Side-chain replacements in a nanobody directed at a Segatella copri AAA domain-containing protein

A patch of exposed aliphatic and aromatic side chains presents a binder with a problem of fit: it must exclude water without crowding the surface or leaving polar groups unpaired. The site considered here, on an AAA domain-containing protein from Segatella copri, was such a patch, formed by a helix and neighbouring strands and bordered by charged residues.

Target sequence: MFNRIIIQELKQWRAKKDRKPLIMLGARQVGKTSVLQKFGEEYFEHCAYFSLNEEEGVCDIFRKTKNPLQIIEQLSYLTSEPILPQKTLLILDEIQDCPEAISAMKYFCEKTPEYVVACAGSLLGLAFGHQGFSFFLIIFNEKKDIWVKRGEEWVKR

Starting nanobody (VHH) sequence: QVQLQESGGGLVQAGGSLRLSCAASGSDSRIYAAGWYRQAPGKQRELVAVILIDVTDYADSVKGRFTISRDNAKNTVYLQMDSLRPEDTAVYYCNARLRDTEKRGYWGQGTQVTVSS

Co-folded model of the target and the binder:
Amino acid sequence: MFNRIIIQELKQWRAKKDRKPLIMLGARQVGKTSVLQKFGEEYFEHCAYFSLNEEEGVCDIFRKTKNPLQIIEQLSYLTSEPILPQKTLLILDEIQDCPEAISAMKYFCEKTPEYVVACAGSLLGLAFGHQGFSFFLIIFNEKKDIWVKRGEEWVKR
Amino acid sequence: QVQLQESGGGLVQAGGSLRLSCAASGSDSRIYAAGWYRQAPGKQRELVAVILIDVTDYADSVKGRFTISRDNAKNTVYLQMDSLRPEDTAVYYCNARLRDTEKRGYWGQGTQVTVSS
């Protein structure tokens, strides 16, 4: 039930005409990383995964430039997965550990919306850290209650 | 004009309990997200508990001892602190976000918690 609900929300998010970058927030160990990877494997030709707290150098890319195409080029050197518009799900995990990556999502949305970017992080790390830009937000707790932000309202799924 | 009022701090012996409150005034909007921060002398401020809607998360140092909750009718967020330790001694700050047109968090002035051994 839980994974099925999340997958349906991800499919709806992907299909949105004005798709914004997605952030999944939740307590650690509730499976947000595995759900995103499953979504990438099932619905995209390629899935490129980066952990911002485990992979030295990935956050440095976001520190050096705000240009999405330059970021994509540099990330491509760090993975064997092609990072292609529409065809690749780019997953940025533990994004709270790289404020520069959070800031860069605005430019992906505005300048290169054809790249599909999904982020994951802890509620503790992200609750009050990001500013001024709207994400497509899904949150869930250890009890697997699911909330989605739609406009200015939160909807329980 | 929104203001947050923290209360409930004080002096307590190790092993004791305190409940902090953070009440919003000056708006009819509900708090939908809040966090409790603490700062001990000579240390950096750290976030210890958050609530967004009804989803909660905690720093490892307080998990199992602290509980954050929200009362929509009183527009108040609470931090129940149990099994207090001397290392919990700090000024505790609330940051809260309200639903309507507010996109930024509001800060309280802080409340002192002192845990004696």

All structures and binding effects were computed, and none of the binders was made or assayed. Residues were numbered sequentially along each chain, not by an antibody scheme.

In the starting model, the binder's CDR2 supplied most of the interface. Val50 and Asp57 lay against target Leu123 and Leu124 in the helix, while binder Leu52, Ile53 and Val55 together covered the strand surface around target Ile139, Trp147 and Trp154. Binder Ala33 in CDR1 and Arg97 in CDR3 met target Phe128.

1. Replacing binder Leu52 with Met and Arg99 with Lys left predicted binding about level with the start, which remained the best design so far. Methionine met the same target residues as leucine: Leu123, Ile139 and Trp154. Arg99 had only grazed target Glu152, and lysine found no lasting partner. A new salt bridge from binder Asp100 to target Lys149 brought no evident net benefit.

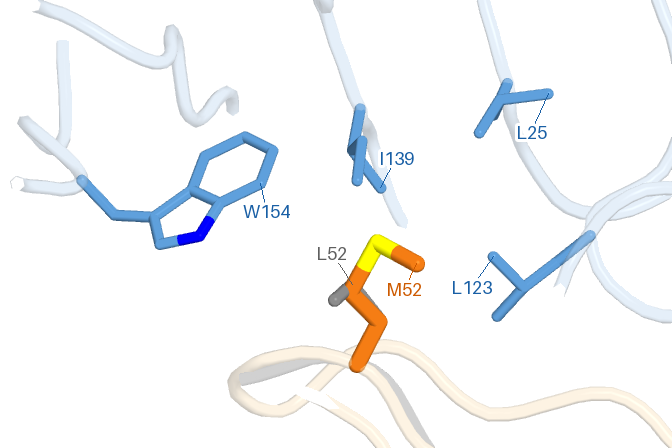
Leu52 to Met beside target Leu123, Ile139 and Trp154, with the old side chain gray, the new one orange and target residues blue. These views use one predicted model apiece and draw its polar contacts as dashes; some don't hold up in repeat predictions, and the text doesn't count them.

2. The replacements Ala33 to Leu and Leu52 to Phe came out ahead in the prediction and were carried forward. Leu33 reached target Ala127 as well as Phe128, and Phe52 set an aromatic ring among target Leu123, Ile139 and Trp154. Binder Leu47 gained contact with target Phe128, while binder Arg97 loosened from that ring and Val50 from target Ala127. The larger side chains probably filled the nonpolar surface more completely, although their contributions could not be separated.

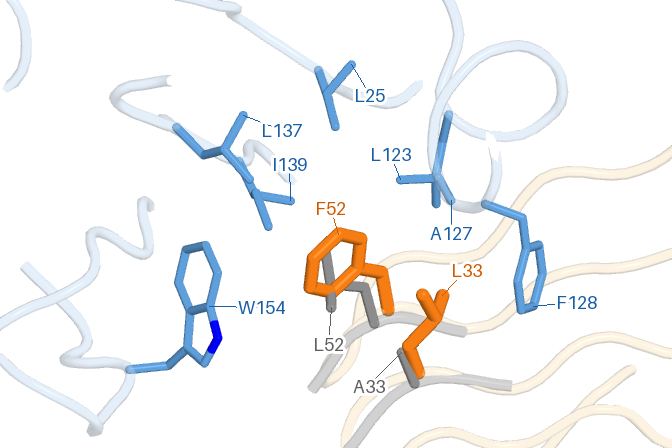
Ala33 to Leu and Leu52 to Phe, with target Leu123, Ala127, Phe128, Ile139 and Trp154.

3. A design carrying Arg99 to Glu ranked alongside the best design so far and was not retained. Arginine had by now formed a salt bridge with target Glu153, whereas glutamate made no persistent contact. The ion pair apparently contributed little, as is common for those exposed to water.

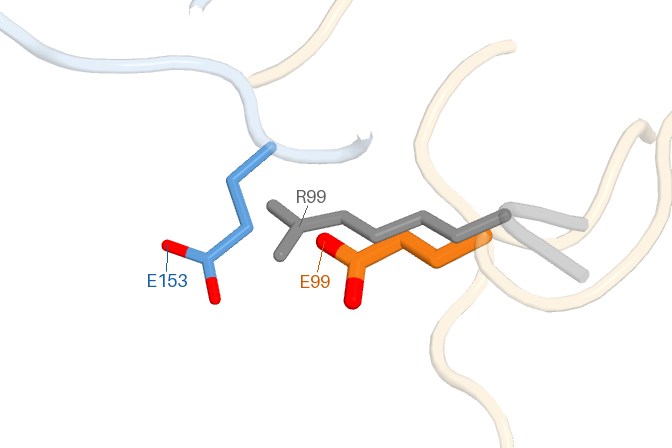
Arg99 to Glu, shown with target Glu153.

4. Changing Glu102 to Ser made no appreciable difference to predicted binding, and glutamate was kept. Neither side chain at this CDR3 position engaged the target consistently in this comparison.

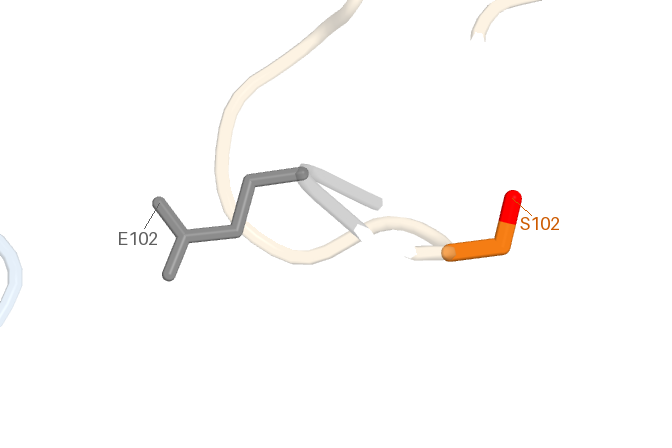
Glu102 to Ser, with the old binder laid onto the new pose and no target residue near enough to draw.

5. With Arg97 to Tyr and Asp100 to Gly, predicted binding was stronger, and this became the best design so far. Arg97 had merely skimmed target Ala127, Phe128 and His130, whereas tyrosine rested against target Phe128 and Gln131. Binder position 100 had no stable contact in either form, and framework Asp60 gained a salt bridge with target Arg28. Contact between aromatic rings offered a plausible explanation, but glycine might also have altered the CDR3 loop.

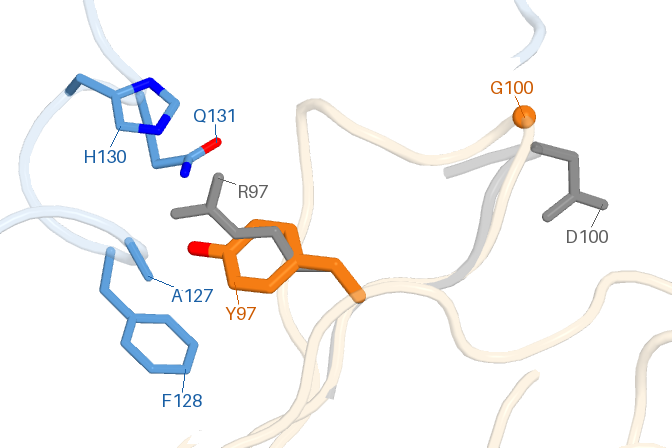
Arg97 to Tyr and Asp100 to Gly, with target Ala127, Phe128, His130 and Gln131.

6. The combination of Val55 to Ile and Tyr58 to Leu ranked lower and was set aside. Isoleucine preserved valine's contacts with target Leu123, Ile139, Phe140 and Asn141 and added Trp147, while binder position 58 stayed at the fringe of target Leu124. These contacts did not explain the decline.

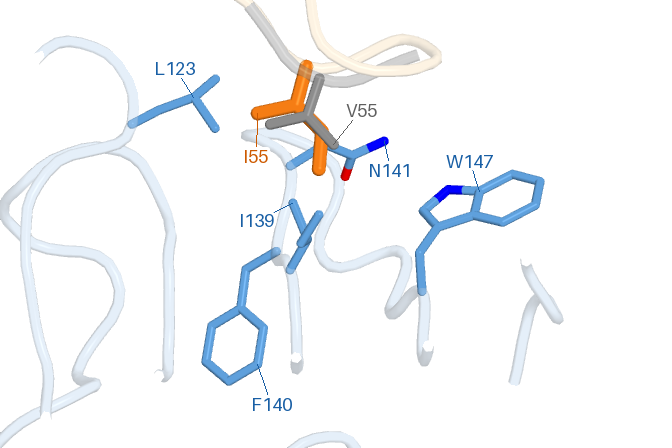
Val55 to Ile among target Leu123, Ile139, Phe140, Asn141 and Trp147.

7. The replacement Asn95 to Ile was expected neither to help nor to hurt, so asparagine stayed. Both side chains, at the base of CDR3, lay against target Phe128, and the bridge from binder Asp60 to target Arg28 was lost. A more hydrophobic neighbour for the ring thus gave no net advantage.

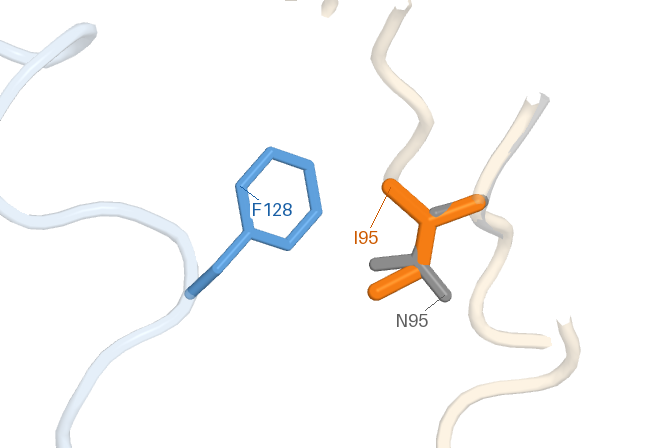
Asn95 to Ile next to target Phe128.

8. The design with Ala34 to His fell far behind in the prediction and was discarded. Alanine had only brushed target Phe128, yet with histidine no reliable binding arrangement emerged. This CDR1 side chain may have faced the nanobody's interior, where a bulky ring could disturb the fold supporting the interface.

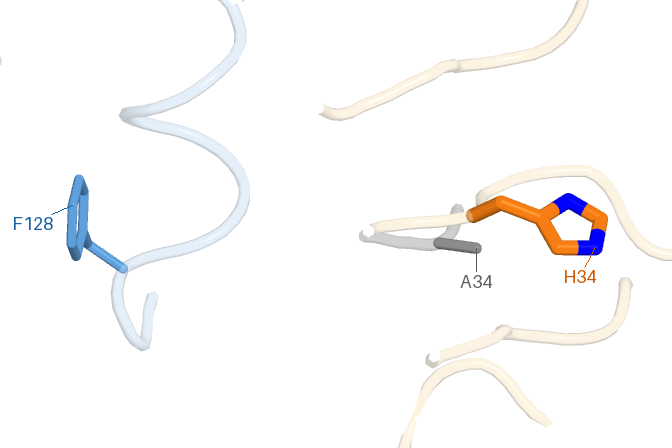
Ala34 to His, shown with target Phe128.

9. Changing Leu33 to Ile while returning Phe52 to Leu made predicted binding much weaker, and neither was adopted. Ile33 still met target Ala127 and Phe128, and Leu52 still met target Leu123, Ile139 and Trp154. Elsewhere, binder Asp54 approached the like charge of target Asp145, and binder Glu102 lost a salt bridge to target Lys149 seen in this comparison. With the partners of both replaced residues unchanged, side-chain shape and volume may have been what mattered.

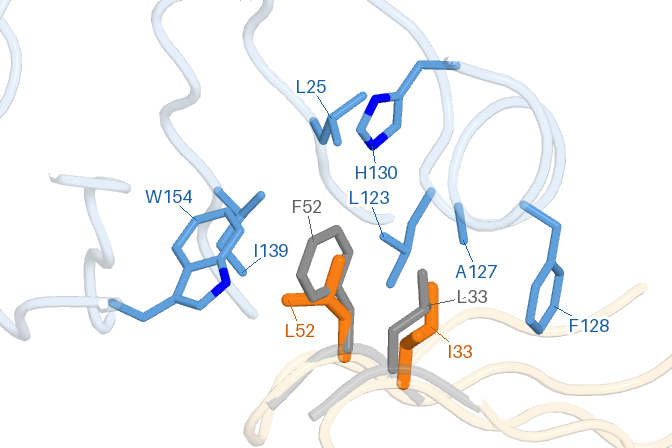
Leu33 to Ile and Phe52 to Leu, with target Leu123, Ala127, Phe128, Ile139 and Trp154.

10. Tyr32 to Phe together with Leu33 to Met ranked far lower and was not kept. Binder position 32 lost a marginal contact with target Trp154, while methionine touched target Ala127 and Phe128 as leucine had. The contacts did not account for so large a fall, although methionine's flexibility or the missing tyrosine hydroxyl might have contributed.

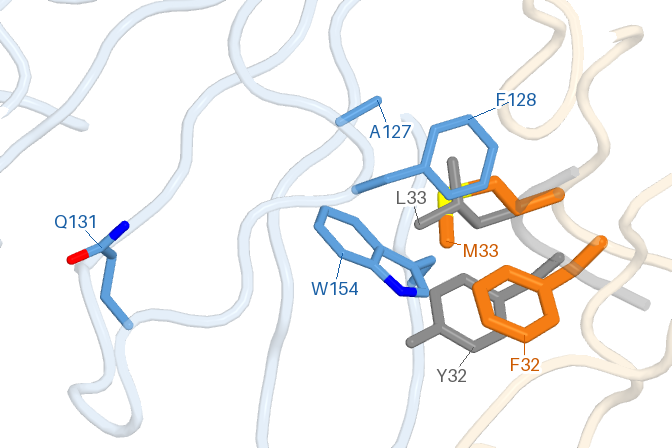
Tyr32 to Phe and Leu33 to Met, with target Ala127, Phe128, Gln131 and Trp154.

11. Shortening Ile53 to Val left the ranking essentially unchanged, and the best design so far stood. Isoleucine had spanned target Trp147 and Trp154, but valine reached only Trp147. The hydrogen bond from binder Asp54 to target Trp147 and the bridge from binder Glu102 to target Lys149 also disappeared. Binder Tyr32 settled against target Trp154, perhaps compensating.

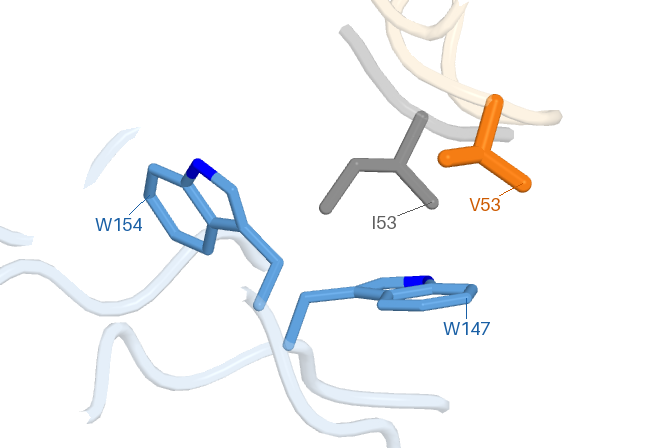
Ile53 to Val beside target Trp147 and Trp154.

12. A design with Leu33 to Val alone was predicted to bind worse, so leucine remained. Valine touched target Phe128 but fell short of Ala127. Binder Tyr37 gained contact with target Phe128, binder Asp57 left target Ala27, and binder Asp54 again neared target Asp145. This isolated replacement suggested that leucine's reach across the helix was useful.

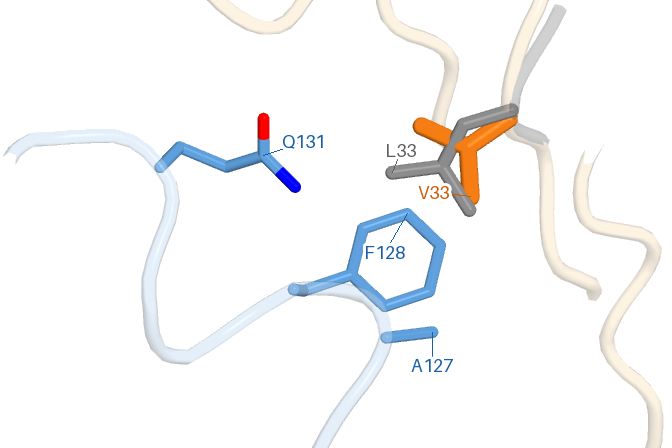
Leu33 to Val, with target Ala127, Phe128 and Gln131.

13. The pair Tyr32 to Val and Leu33 to Arg was expected to hurt binding greatly and was rejected. Val32 sat more closely against target Trp154, but Arg33 exchanged leucine's nonpolar contacts for a hydrogen bond to the backbone of target Ala127. Among other shifts, binder Asp60 lost its bridge to target Arg28. A single hydrogen bond probably could not repay the cost of placing a charge on this hydrophobic surface, though Val32 may have shared responsibility.

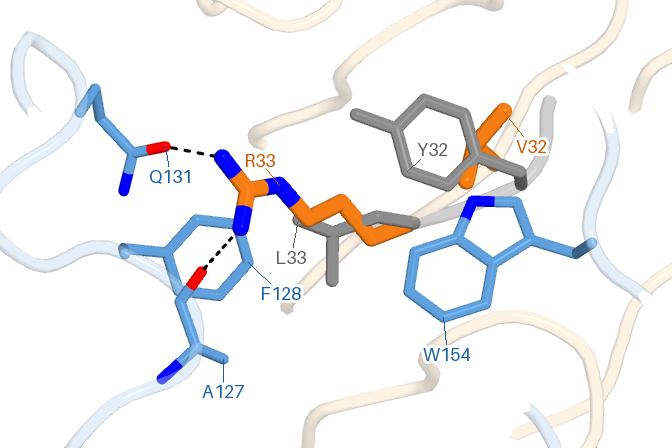
Tyr32 to Val and Leu33 to Arg, with target Ala127, Phe128, Gln131 and Trp154.

14. Introducing Ala34 to Phe and Asp54 to Phe gave a design that ranked far lower and was dropped. Ala34 had been marginal to target Phe128, whereas Asp54 had lain against target Trp147, hydrogen-bonded to it and paired with target Lys156. The new complex could not be modelled with confidence. Phenylalanine could supply neither polar interaction, but crowding at binder position 34, as suspected for histidine, might alone have sufficed.

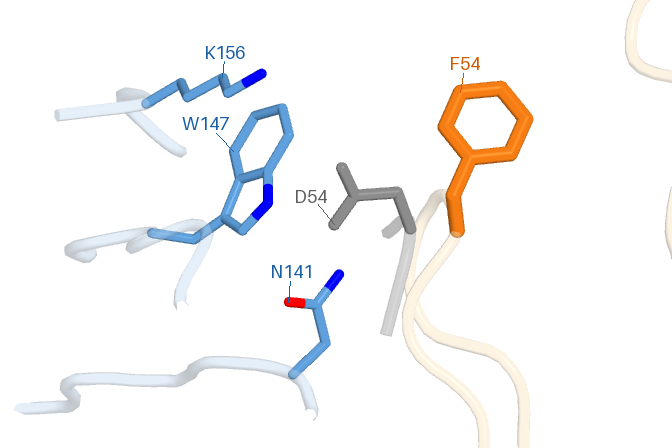
Asp54 to Phe, with target Asn141, Trp147 and Lys156.

15. With Tyr32 to Glu and Asp57 to Leu, the nanobody was predicted to bind much worse, and neither replacement was retained. Tyr32 had scarcely reached target Trp154, while Asp57 had contacted target Ala27, Leu123 and Leu124 and hydrogen-bonded to the Leu124 backbone. No dependable placement was found for the new design. Leucine's inability to accept that bond was a likely cause, though the added charge at binder position 32 could not be excluded.

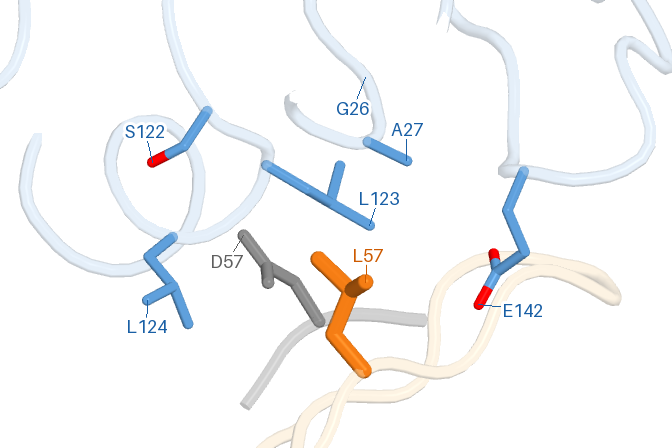
Asp57 to Leu, with target Ala27, Ser122, Leu123 and Leu124.

16. The replacement Ile53 to Leu ranked higher and gave a new best design so far. Leucine contacted target Trp147 and Trp154, as isoleucine had. Nearby, binder Phe52 reached target Ala127 and binder Asp54 gained a hydrogen bond to target Asn141, while binder Asp57 left target Ala27. Moving the branch point away from the backbone, a feature that valine and isoleucine both lacked, may have let CDR2 settle more favourably.

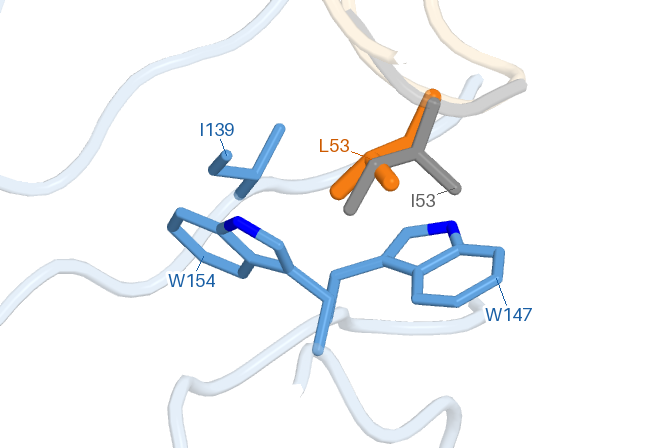
Ile53 to Leu, with target Ile139, Trp147 and Trp154.

17. Leu33 to Tyr combined with Asp54 to Glu came out far behind in the prediction and was not adopted. Tyrosine kept contact with target Phe128 but not Ala127. Glutamate stayed against target Trp147 but lost the hydrogen bonds to it and to target Asn141, along with the bridge to target Lys156. Binder Leu47 and Val50 parted from target Phe128, and binder Phe52 from target Ala127. Either enlarged side chain may have upset a closely fitted arrangement.

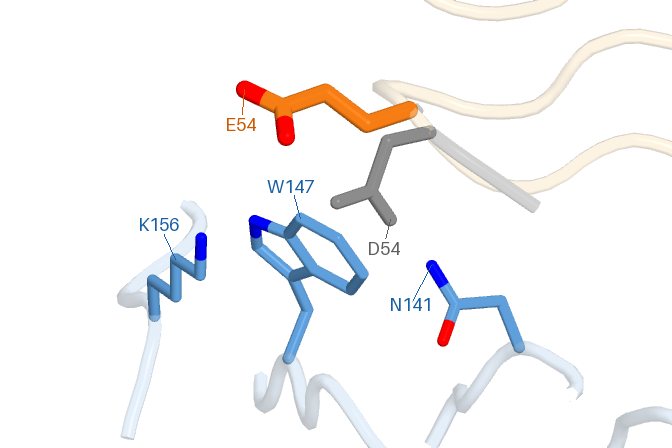
Asp54 to Glu, with target Asn141, Trp147 and Lys156.

The best design overall was design 16, which carried Ala33 to Leu, Leu52 to Phe, Ile53 to Leu, Arg97 to Tyr and Asp100 to Gly. It ranked far higher than the start, and its interface was predicted with confidence.

Final sequence: QVQLQESGGGLVQAGGSLRLSCAASGSDSRIYLAGWYRQAPGKQRELVAVIFLDVTDYADSVKGRFTISRDNAKNTVYLQMDSLRPEDTAVYYCNAYLRGTEKRGYWGQGTQVTVSS

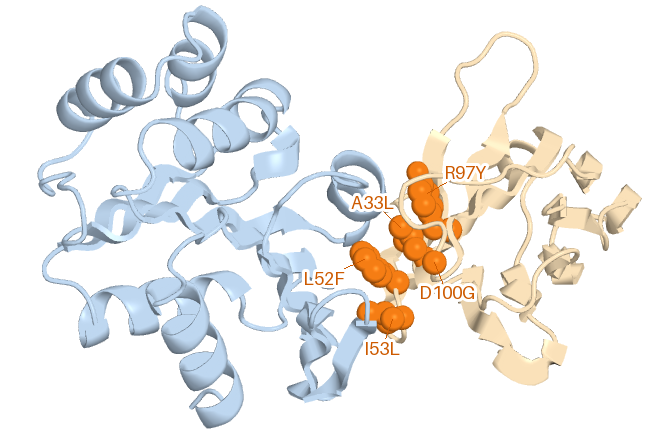
The whole final complex, with the target pale blue, the binder pale orange and side chains differing from the start as orange spheres.

Taken together, the predictions favoured a closely shaped hydrophobic face on the binder: Leu33 and Tyr97 at target Phe128, Phe52 between the helix and strands, and Leu53 against target Trp147 and Trp154, supported by binder Leu47, Val50 and Val55. Single replacements backed the choice of leucine at positions 33 and 53, whereas Phe52 and Tyr97 were assessed only in combination. Short carboxylates appeared to suit binder positions 54 and 57, the first pairing with target Asn141, Trp147 and Lys156 and the second with the helix backbone, although this evidence also came from paired replacements.

The predictions disfavoured bulk at binder position 34 and every design that gave up Leu33, Asp54 or Asp57, and they were largely indifferent to the charge changes tried at binder positions 99 and 102. They rewarded side chains of suitable length and branching, and added hydrophobicity alone did not ensure a gain.